The surface to be covered here sets greasy side chains from several helices among acidic ones, with a short loop exposing its backbone alongside. A binder has to bury the nonpolar part without leaving the charges unanswered. The target is the ribonuclease VapC from Thermoprotei, the toxin half of a toxin–antitoxin pair, and the binder is a nanobody. Every structure and every effect on binding described below is computed, read from a structure prediction model's scoring of the interface; nothing has been measured.

Target sequence: MRIFIDTNLFVYVLLGSDEHERCYEELVSDYSLVTDVLVLDELVWVSKRKYSVPYSISLDFIDNLILPFVNVLQLGEGSWKRARDLMLKYNLKPSDALHVGLMMEEGIEIIVSEDKEFDKVEGVRRKVQSTIRVVSQS

Starting nanobody sequence: QVQLQESGGGLVQPGGSLRLSCIASGRTLFIYAMGWFRQVPGKERTFVSGIELFGGETYYVNSVKGRFTISRDRAKNTVYLQMNSLKPEDTAVYYCAAKGFLIRKVYWGQGTQVTVSS

Backbone model:
Amino acid sequence: MRIFIDTNLFVYVLLGSDEHERCYEELVSDYSLVTDVLVLDELVWVSKRKYSVPYSISLDFIDNLILPFVNVLQLGEGSWKRARDLMLKYNLKPSDALHVGLMMEEGIEIIVSEDKEFDKVEGVRRKVQSTIRVVSQS
Amino acid sequence: QVQLQESGGGLVQPGGSLRLSCIASGRTLFIYAMGWFRQVPGKERTFVSGIELFGGETYYVNSVKGRFTISRDRAKNTVYLQMNSLKPEDTAVYYCAAKGFLIRKVYWGQGTQVTVSS
Repeated sequence: MRIFIDTNLFVYVLLGSDEHERCYEELVSDYSLVTDVLVLDELVWVSKRKYSVPYSISLDFIDNLILPFVNVLQLGEGSWKRARDLMLKYNLKPSDALHVGLMMEEGIEIIVSEDKEFDKVEGVRRKVQSTIRVVSQS
Repeated sequence: QVQLQESGGGLVQPGGSLRLSCIASGRTLFIYAMGWFRQVPGKERTFVSGIELFGGETYYVNSVKGRFTISRDRAKNTVYLQMNSLKPEDTAVYYCAAKGFLIRKVYWGQGTQVTVSS
């Protein structure tokens, strides 16, 4: 069973969130993980633009915490054709539609994301691990 | 959560050498850098040396350059500080530290005493 990881989990892990680190460690240990090149692009840009993370840090994070554990899938014309239909059917943002289009092309049904927009899509199951939502502390 | 365990401190004469070790355990996947700080009683903890675990880039405070060498063994989650040509002013408690990719998640060891005395 393959699980697609959306950008926001990687961002929170990079920022050092305890709950997201625990979630990611569990995912790495127990599941077959995928993402796509657009997620990597967004991670680097958001980290730089929003959090002032230099490229050297975010690229080291990708090289050492993502690539060894997560299969990064390519986006191509097949993914685009599916994304086009998904945008028209569900009014998804283009990036979300591309992720789902790729998932459908690859037969991947599960996405880890806090974005409720994925709940609209038939055949996609959004997971929000309890550790992502763990009340801070006890 | 990350536990750090230092070893290798002790008493040595001026000009002598010591090698400190620090082993990290627990949730070590997210550690980006490790290093050493030192503290003399009544003063603040000060930076001595650091190493980035993935790229291997090393950093030293000027007072130890040429005398101290930091290194790492990624397979063992261990960082070493080779301290040569020790001086009385190097006397301190040496603390291992580890930090994540960003910011304020810094873990500390219990410290190991280094005493340089005639």

Residues are numbered sequentially along each chain, not by an antibody scheme. On the target, Val13, Leu14, Leu15, Ile57, Phe61, Leu65 and Phe69 supply the nonpolar surface. Asp18, Glu21, Glu25 and Asp60 supply negative charge, Arg22 is a lone positive charge, and Gly16 lies in the loop. The nanobody meets this site with all three of its CDRs.

## Trial 1: Leu29Ile/Phe54Ile

Both substitutions are made in the starting design. In CDR1, binder Leu29 rests against target Leu65 and Phe69. In CDR2, binder Phe54 covers target Asn64 and Leu65.

The predicted affinity of the Leu29Ile/Phe54Ile variant, set against the starting design, comes out far behind, so the start remains the best design so far. The model gives no trustworthy placement for either isoleucine. Both replacements are still nonpolar, so greasiness alone is probably not enough; the loss of the aromatic ring at 54 may matter, but the pair cannot be separated.

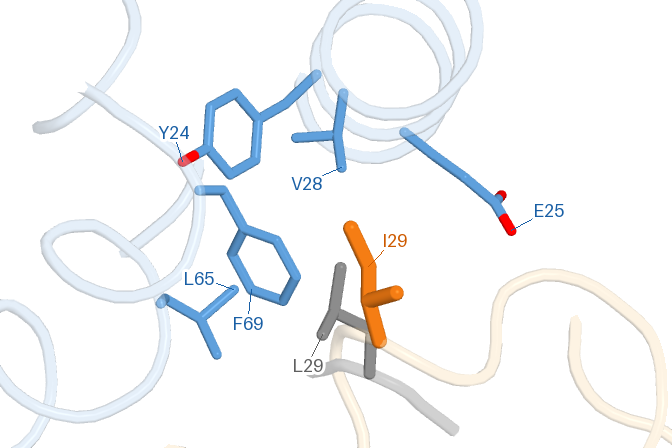
Leu29Ile, with the old side chain in gray, the new one in orange and target residues, including Leu65 and Phe69, in blue. Dashes in these pictures mark polar contacts in a single prediction; the text goes by what most predictions agree on, which may be fewer bonds.

## Trial 2: Gly55Ser/Phe101Tyr/Ile103Glu

Binder Phe101, in CDR3, sits in the nonpolar patch formed by target Leu14, Ile57, Phe61 and Leu65, beside Asp60. Binder Gly55 in CDR2 and Ile103 in CDR3 have no steady contact with the target.

It would seem that Gly55Ser/Phe101Tyr/Ile103Glu leaves predicted affinity for the target higher, and the triple variant becomes the best design so far. Tyr101 keeps all of the phenylalanine's neighbors and adds a hydrogen bond to target Asp60, while binder Tyr32 loses its own bond to that residue. A ring with a polar hydroxyl plausibly suits a greasy patch edged by an acid. Ser55 and Glu103 still touch nothing steadily, and their share is unknown.

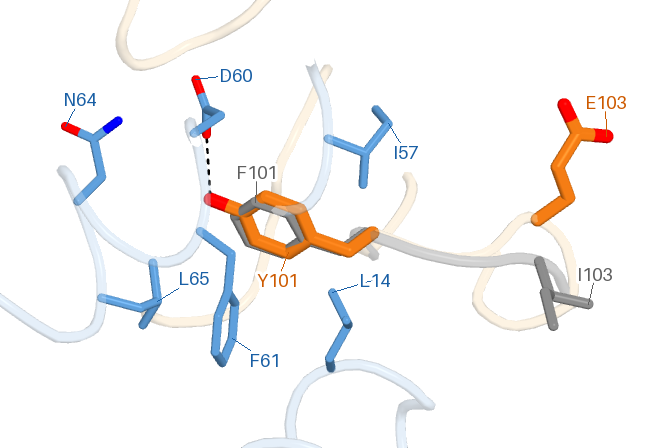
Phe101Tyr and Ile103Glu, shown with target residues including Leu14, Ile57, Asp60 and Phe61.

## Trial 3: Ala33Ser/Arg104Tyr

Neither old residue has a steady target contact: binder Ala33 is in CDR1 and binder Arg104 in CDR3.

Under Ala33Ser/Arg104Tyr, predicted affinity for the target goes up, and this variant is carried forward as the best design so far. Tyr104 now hydrogen-bonds through its side chain to the backbone of target Leu15, a likely contributor. Ser33 remains without a contact. Elsewhere, Tyr32 regains its hydrogen bond to target Asp60, Tyr101 trades its bond there for one to Asn64, and Phe54 gives up Leu65.

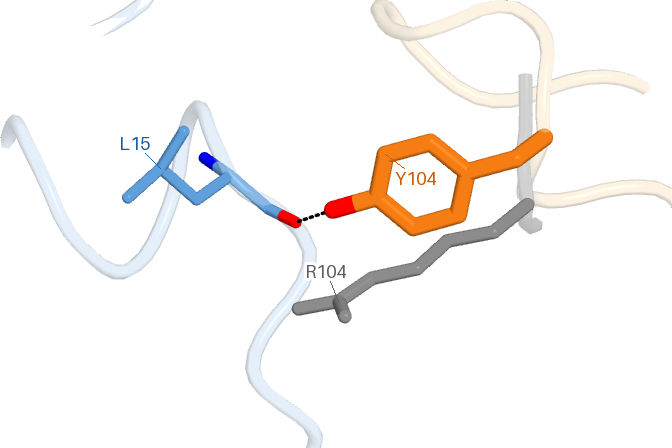
Arg104Tyr beside target Leu15.

## Trial 4: Arg27His/Phe54Tyr

Binder Arg27, in CDR1, forms a salt bridge with target Glu25 and lies against Glu21 and Arg22. Binder Phe54 now covers only Asn64.

The modelled affinity of the Arg27His/Phe54Tyr variant, set against the best design so far, comes out behind, and the variant is dropped. His27 keeps Arg22 and has a hydrogen bond to Glu25 in place of the salt bridge. Tyr54 actually reaches both Asn64 and Leu65. The weaker charge pairing at 27 is a plausible cause, though the two substitutions are not tested apart.

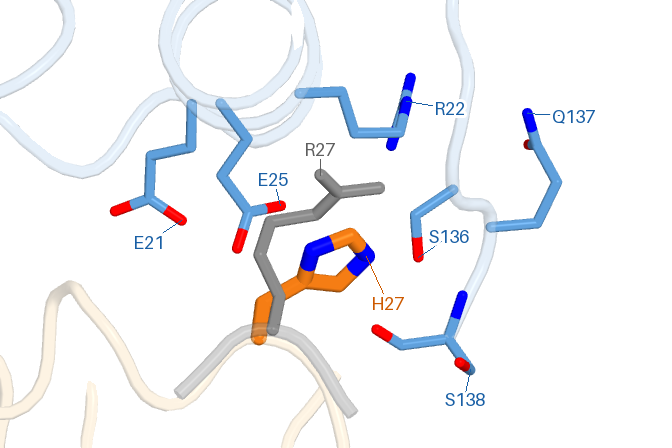
Arg27His near target Glu21, Arg22 and Glu25.

## Trial 5: Phe30Ile/Tyr107Asn

Binder Phe30, in CDR1, is surrounded by target Val13, Glu21, Tyr24, Glu25 and Leu65. Binder Tyr107, in CDR3, only grazes target Asp18.

It would seem that Phe30Ile/Tyr107Asn leaves predicted affinity for the target much lower, so the Trial 3 design stays in place. Neither new side chain is placed with confidence. Phe30 has far more contact to lose than Tyr107, and isoleucine offers no ring to fill the same space, but the joint result does not prove which change does the damage.

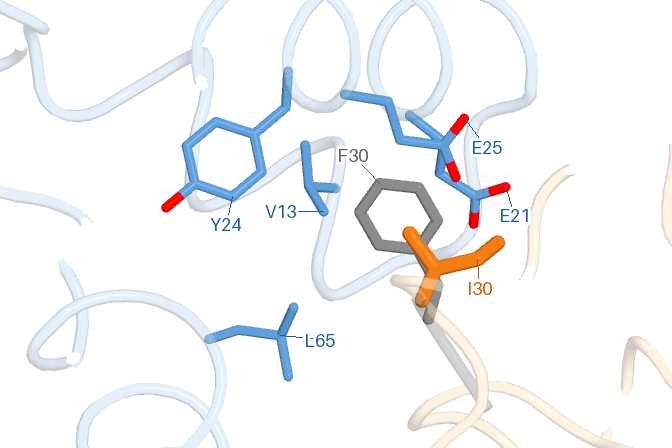
Phe30Ile among target Val13, Glu21, Tyr24, Glu25 and Leu65.

## Trial 6: Phe30His/Tyr104Met

Phe30 is substituted again, this time by a smaller, polar ring. Binder Tyr104, which hydrogen-bonds to the backbone of target Leu15, becomes methionine.

Under Phe30His/Tyr104Met, predicted affinity for the target goes down sharply, and the best design so far is unchanged. The model settles on no reliable position for either residue. Histidine is more polar than phenylalanine, and methionine cannot replace the tyrosine hydroxyl's hydrogen bond; either could contribute.

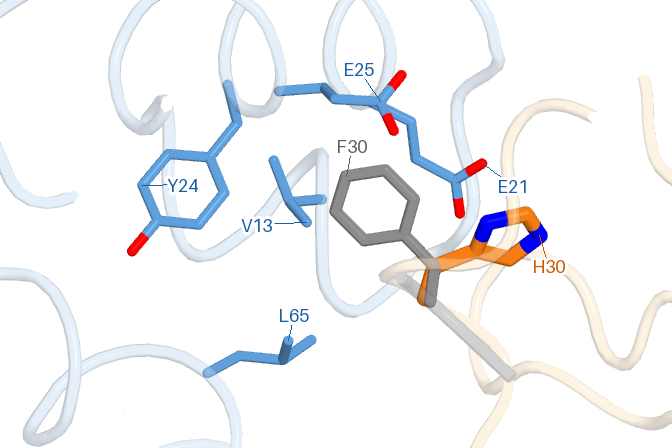
Phe30His, with the variant laid onto the earlier design's pose, near target Val13, Tyr24 and Leu65.

## Trial 7: Phe54Trp/Lys105Arg

Binder Phe54 covers target Asn64. Binder Lys105, in CDR3, bridges to target Asp18 and Glu21 and hydrogen-bonds to the backbone of Gly16.

The computed affinity of the Phe54Trp/Lys105Arg variant, set against the best design so far, comes out behind, and it is not kept. Trp54 still covers Asn64. Arg105 holds on to Gly16 and Glu21 but loses the salt bridge to Asp18. That lost charge pairing may explain the drop, though the larger ring at 54 could also play a part.

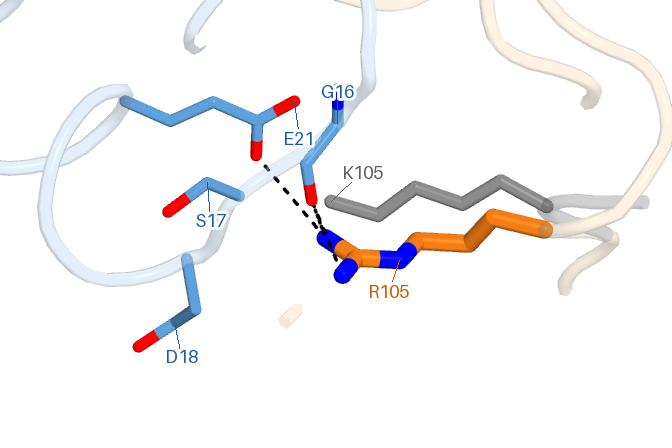
Lys105Arg near target Gly16, Asp18 and Glu21.

## Trial 8: Phe30Tyr

This single substitution keeps the aromatic ring of binder Phe30 and adds a hydroxyl, in the same setting of Val13, Glu21, Tyr24, Glu25 and Leu65.

It would seem that Phe30Tyr leaves predicted affinity for the target much lower, and the best design so far stands. No dependable pose emerges for Tyr30. With nothing else altered, the added hydroxyl is the whole difference, so the site probably has no room for it or no good partner to offer it.

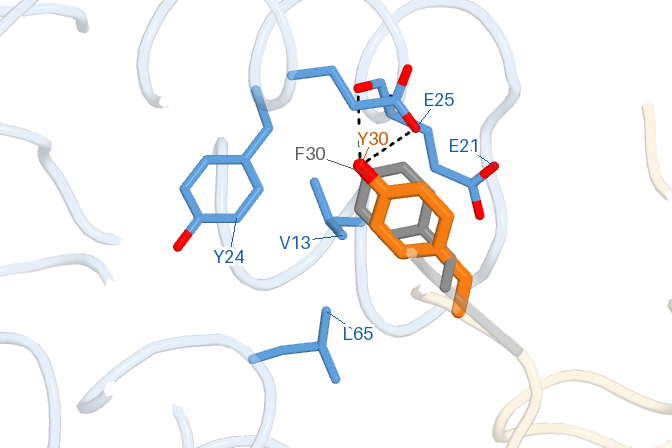
Phe30Tyr among target Val13, Glu21, Tyr24, Glu25 and Leu65.

## Trial 9: Leu102Ala

Binder Leu102, in CDR3, touches target Leu15 and Val53. Alanine removes most of that side chain.

Under Leu102Ala, predicted affinity for the target goes up, and this variant becomes the best design so far. Ala102 keeps Leu15 and gives up Val53. Around it, Tyr104 adds the backbone of Gly16 to its hydrogen bonding, and Tyr101 bonds to Asp60 again rather than Asn64, while Tyr32 loses its bond to Asp60. Perhaps the smaller side chain lets its neighbors settle better.

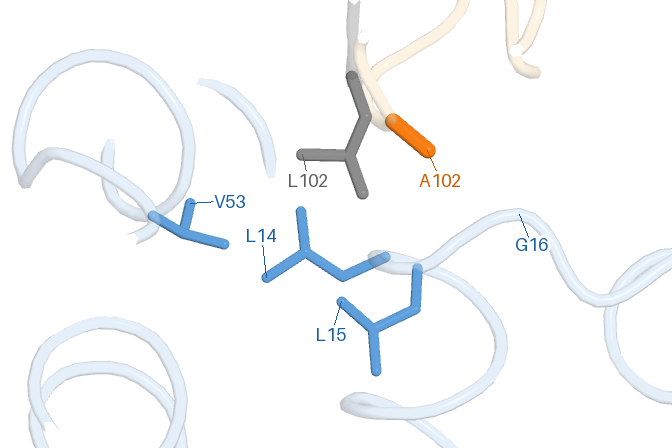
Leu102Ala near target Leu14, Leu15, Gly16 and Val53.

## Trial 10: Tyr104Gly

Binder Tyr104 now hydrogen-bonds to the backbone of both target Leu15 and Gly16. Glycine removes the side chain altogether.

The predicted affinity of the Tyr104Gly variant, set against the best design so far, comes out behind, so Tyr104 is retained. Gly104 has no steady contact with the target. Because this is the only change, the loss most likely reflects the missing tyrosine side chain and its hydrogen bonds.

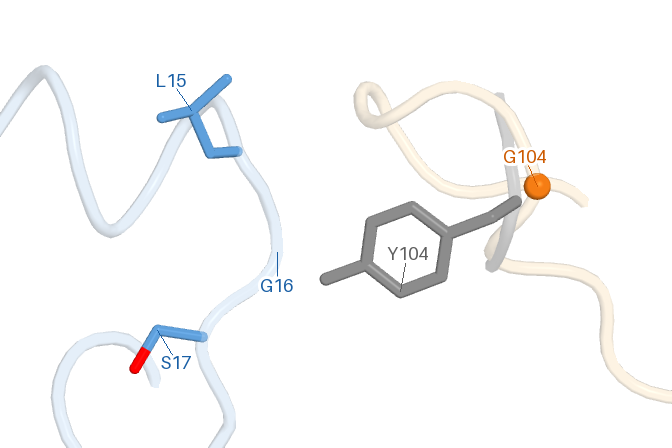
Tyr104Gly near target Leu15, Gly16 and Ser17.

## Trial 11: Phe30Met

Binder Phe30 is replaced alone by methionine, a flexible nonpolar side chain without a ring.

It would seem that Phe30Met leaves modelled affinity for the target much lower, and the variant is set aside. This time the pose is readable: Met30 still meets Val13, Glu21 and Tyr24 but loses Glu25 and Leu65. Tyr101 also loses Ile57, while Leu29 gains Glu25. A flexible chain probably fills this space less well than a rigid ring.

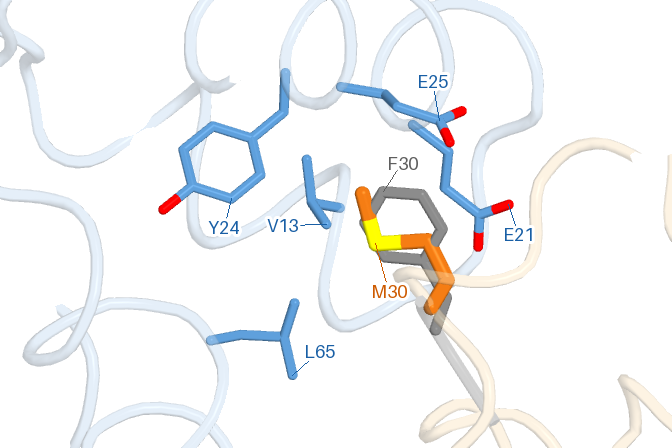
Phe30Met among target Val13, Glu21, Tyr24, Glu25 and Leu65.

## Trial 12: Phe30Leu/Tyr104Met

Leucine takes the place of binder Phe30, and methionine that of Tyr104, with its hydrogen bonds to the backbone of target Leu15 and Gly16.

Under Phe30Leu/Tyr104Met, predicted affinity for the target goes down by a wide margin, leaving the best design so far as it was. Neither new residue has a pose to rely on. The ring at 30 and the hydrogen bonds from 104 are both removed, so the loss cannot be divided between them.

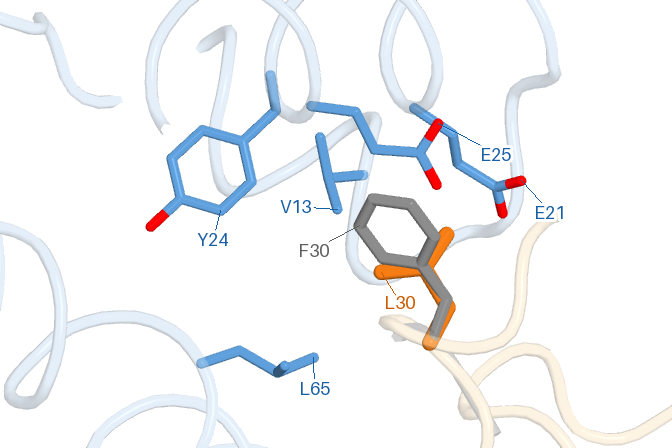
Phe30Leu among target Val13, Glu21, Tyr24, Glu25 and Leu65.

## Trial 13: Phe30Gly/Phe54Gly/Tyr104His

Two binder phenylalanines, one against the Val13–Leu65 region and one over Asn64, become glycine. Tyr104 becomes histidine.

The computed affinity of the Phe30Gly/Phe54Gly/Tyr104His variant, set against the best design so far, comes out far behind, and nothing is carried forward. Only fleeting contacts remain: Gly30 with Leu65, Gly54 with Asp60 and Asn64, His104 with Leu15 and Gly16. A new hydrogen bond from binder Arg74 to Asn64 does not compensate. Losing two large side chains together is a likely cause.

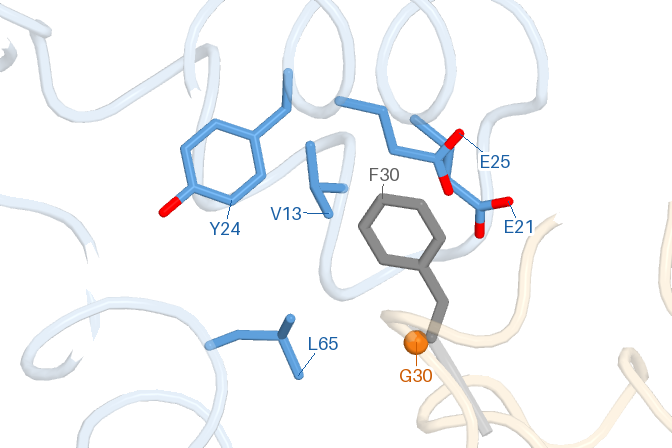
Phe30Gly among target Val13, Glu21, Tyr24, Glu25 and Leu65.

## Trial 14: Ala102Arg

Binder Ala102 rests against target Leu15. Arginine puts a long, charged side chain there.

It would seem that Ala102Arg leaves predicted affinity for the target far lower, so alanine stays. Arg102 has no confidently modelled position. Its bulk and its charge both suit a close approach to a leucine poorly, and this single substitution cannot tell them apart.

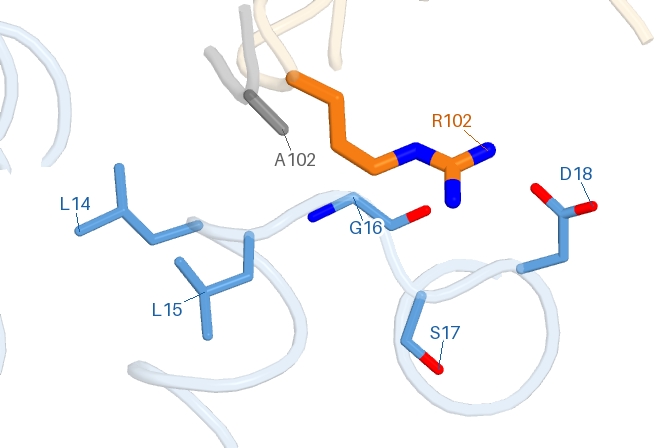
Ala102Arg near target Leu14, Leu15, Gly16 and Asp18.

## Trial 15: Tyr101Lys

Binder Tyr101 lies against target Leu14, Ile57, Phe61 and Leu65 and hydrogen-bonds to Asp60. Lysine keeps a polar end but has no ring.

Under Tyr101Lys, predicted affinity for the target goes down steeply, and the variant is rejected. Lys101 cannot be placed reliably. Despite the acid nearby, a positive charge probably makes a poor substitute for an aromatic ring among so many nonpolar side chains.

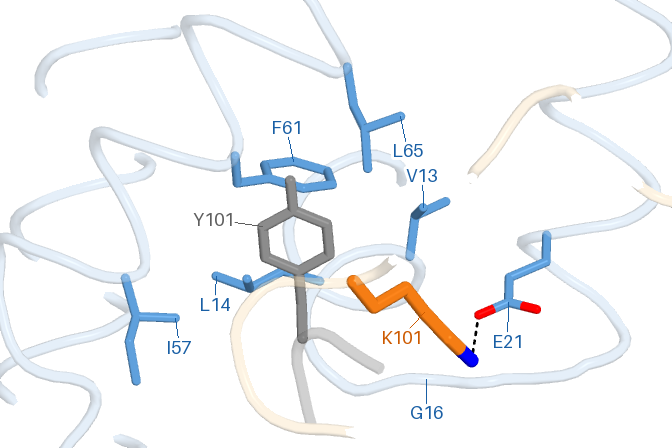
Tyr101Lys near target Leu14, Ile57, Phe61 and Leu65.

## The overall best design

The best design overall is the one from Trial 9. It carries Ala33Ser, Gly55Ser, Phe101Tyr, Leu102Ala, Ile103Glu and Arg104Tyr relative to the start. Its predicted affinity is far better than the start's, with moderate confidence in the modelled interface.

Final nanobody sequence: QVQLQESGGGLVQPGGSLRLSCIASGRTLFIYSMGWFRQVPGKERTFVSGIELFSGETYYVNSVKGRFTISRDRAKNTVYLQMNSLKPEDTAVYYCAAKGYAEYKVYWGQGTQVTVSS

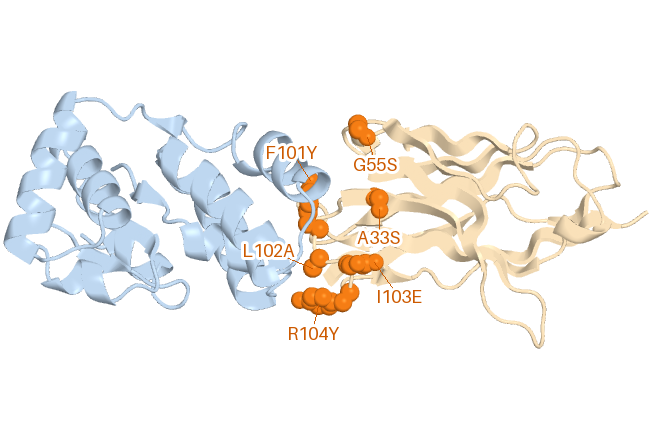
The whole final complex, with the target in pale blue, the binder in pale orange and the side chains that differ from the start as orange spheres.

## What this target wants from a binder

The predictions favor phenylalanine at 30 above all. Tyrosine and methionine each fail alone, and isoleucine, histidine, leucine and glycine fail in combinations. At 101 they favor tyrosine, whose ring covers the nonpolar patch while its hydroxyl can reach Asp60 or Asn64; lysine is to be avoided. At 102 they favor something small, with alanine ahead of leucine and arginine far behind.

Tyrosine at 104 is favored for its hydrogen bonds to the loop backbone, and removing its side chain costs affinity in the model. Keeping Arg27 and Lys105 opposite the acidic residues looks sensible, as does keeping Leu29 and Phe54, but every substitution at these four was tested alongside another, so that advice is tentative. The benefit of Ser33, Ser55 and Glu103 is likewise unproven.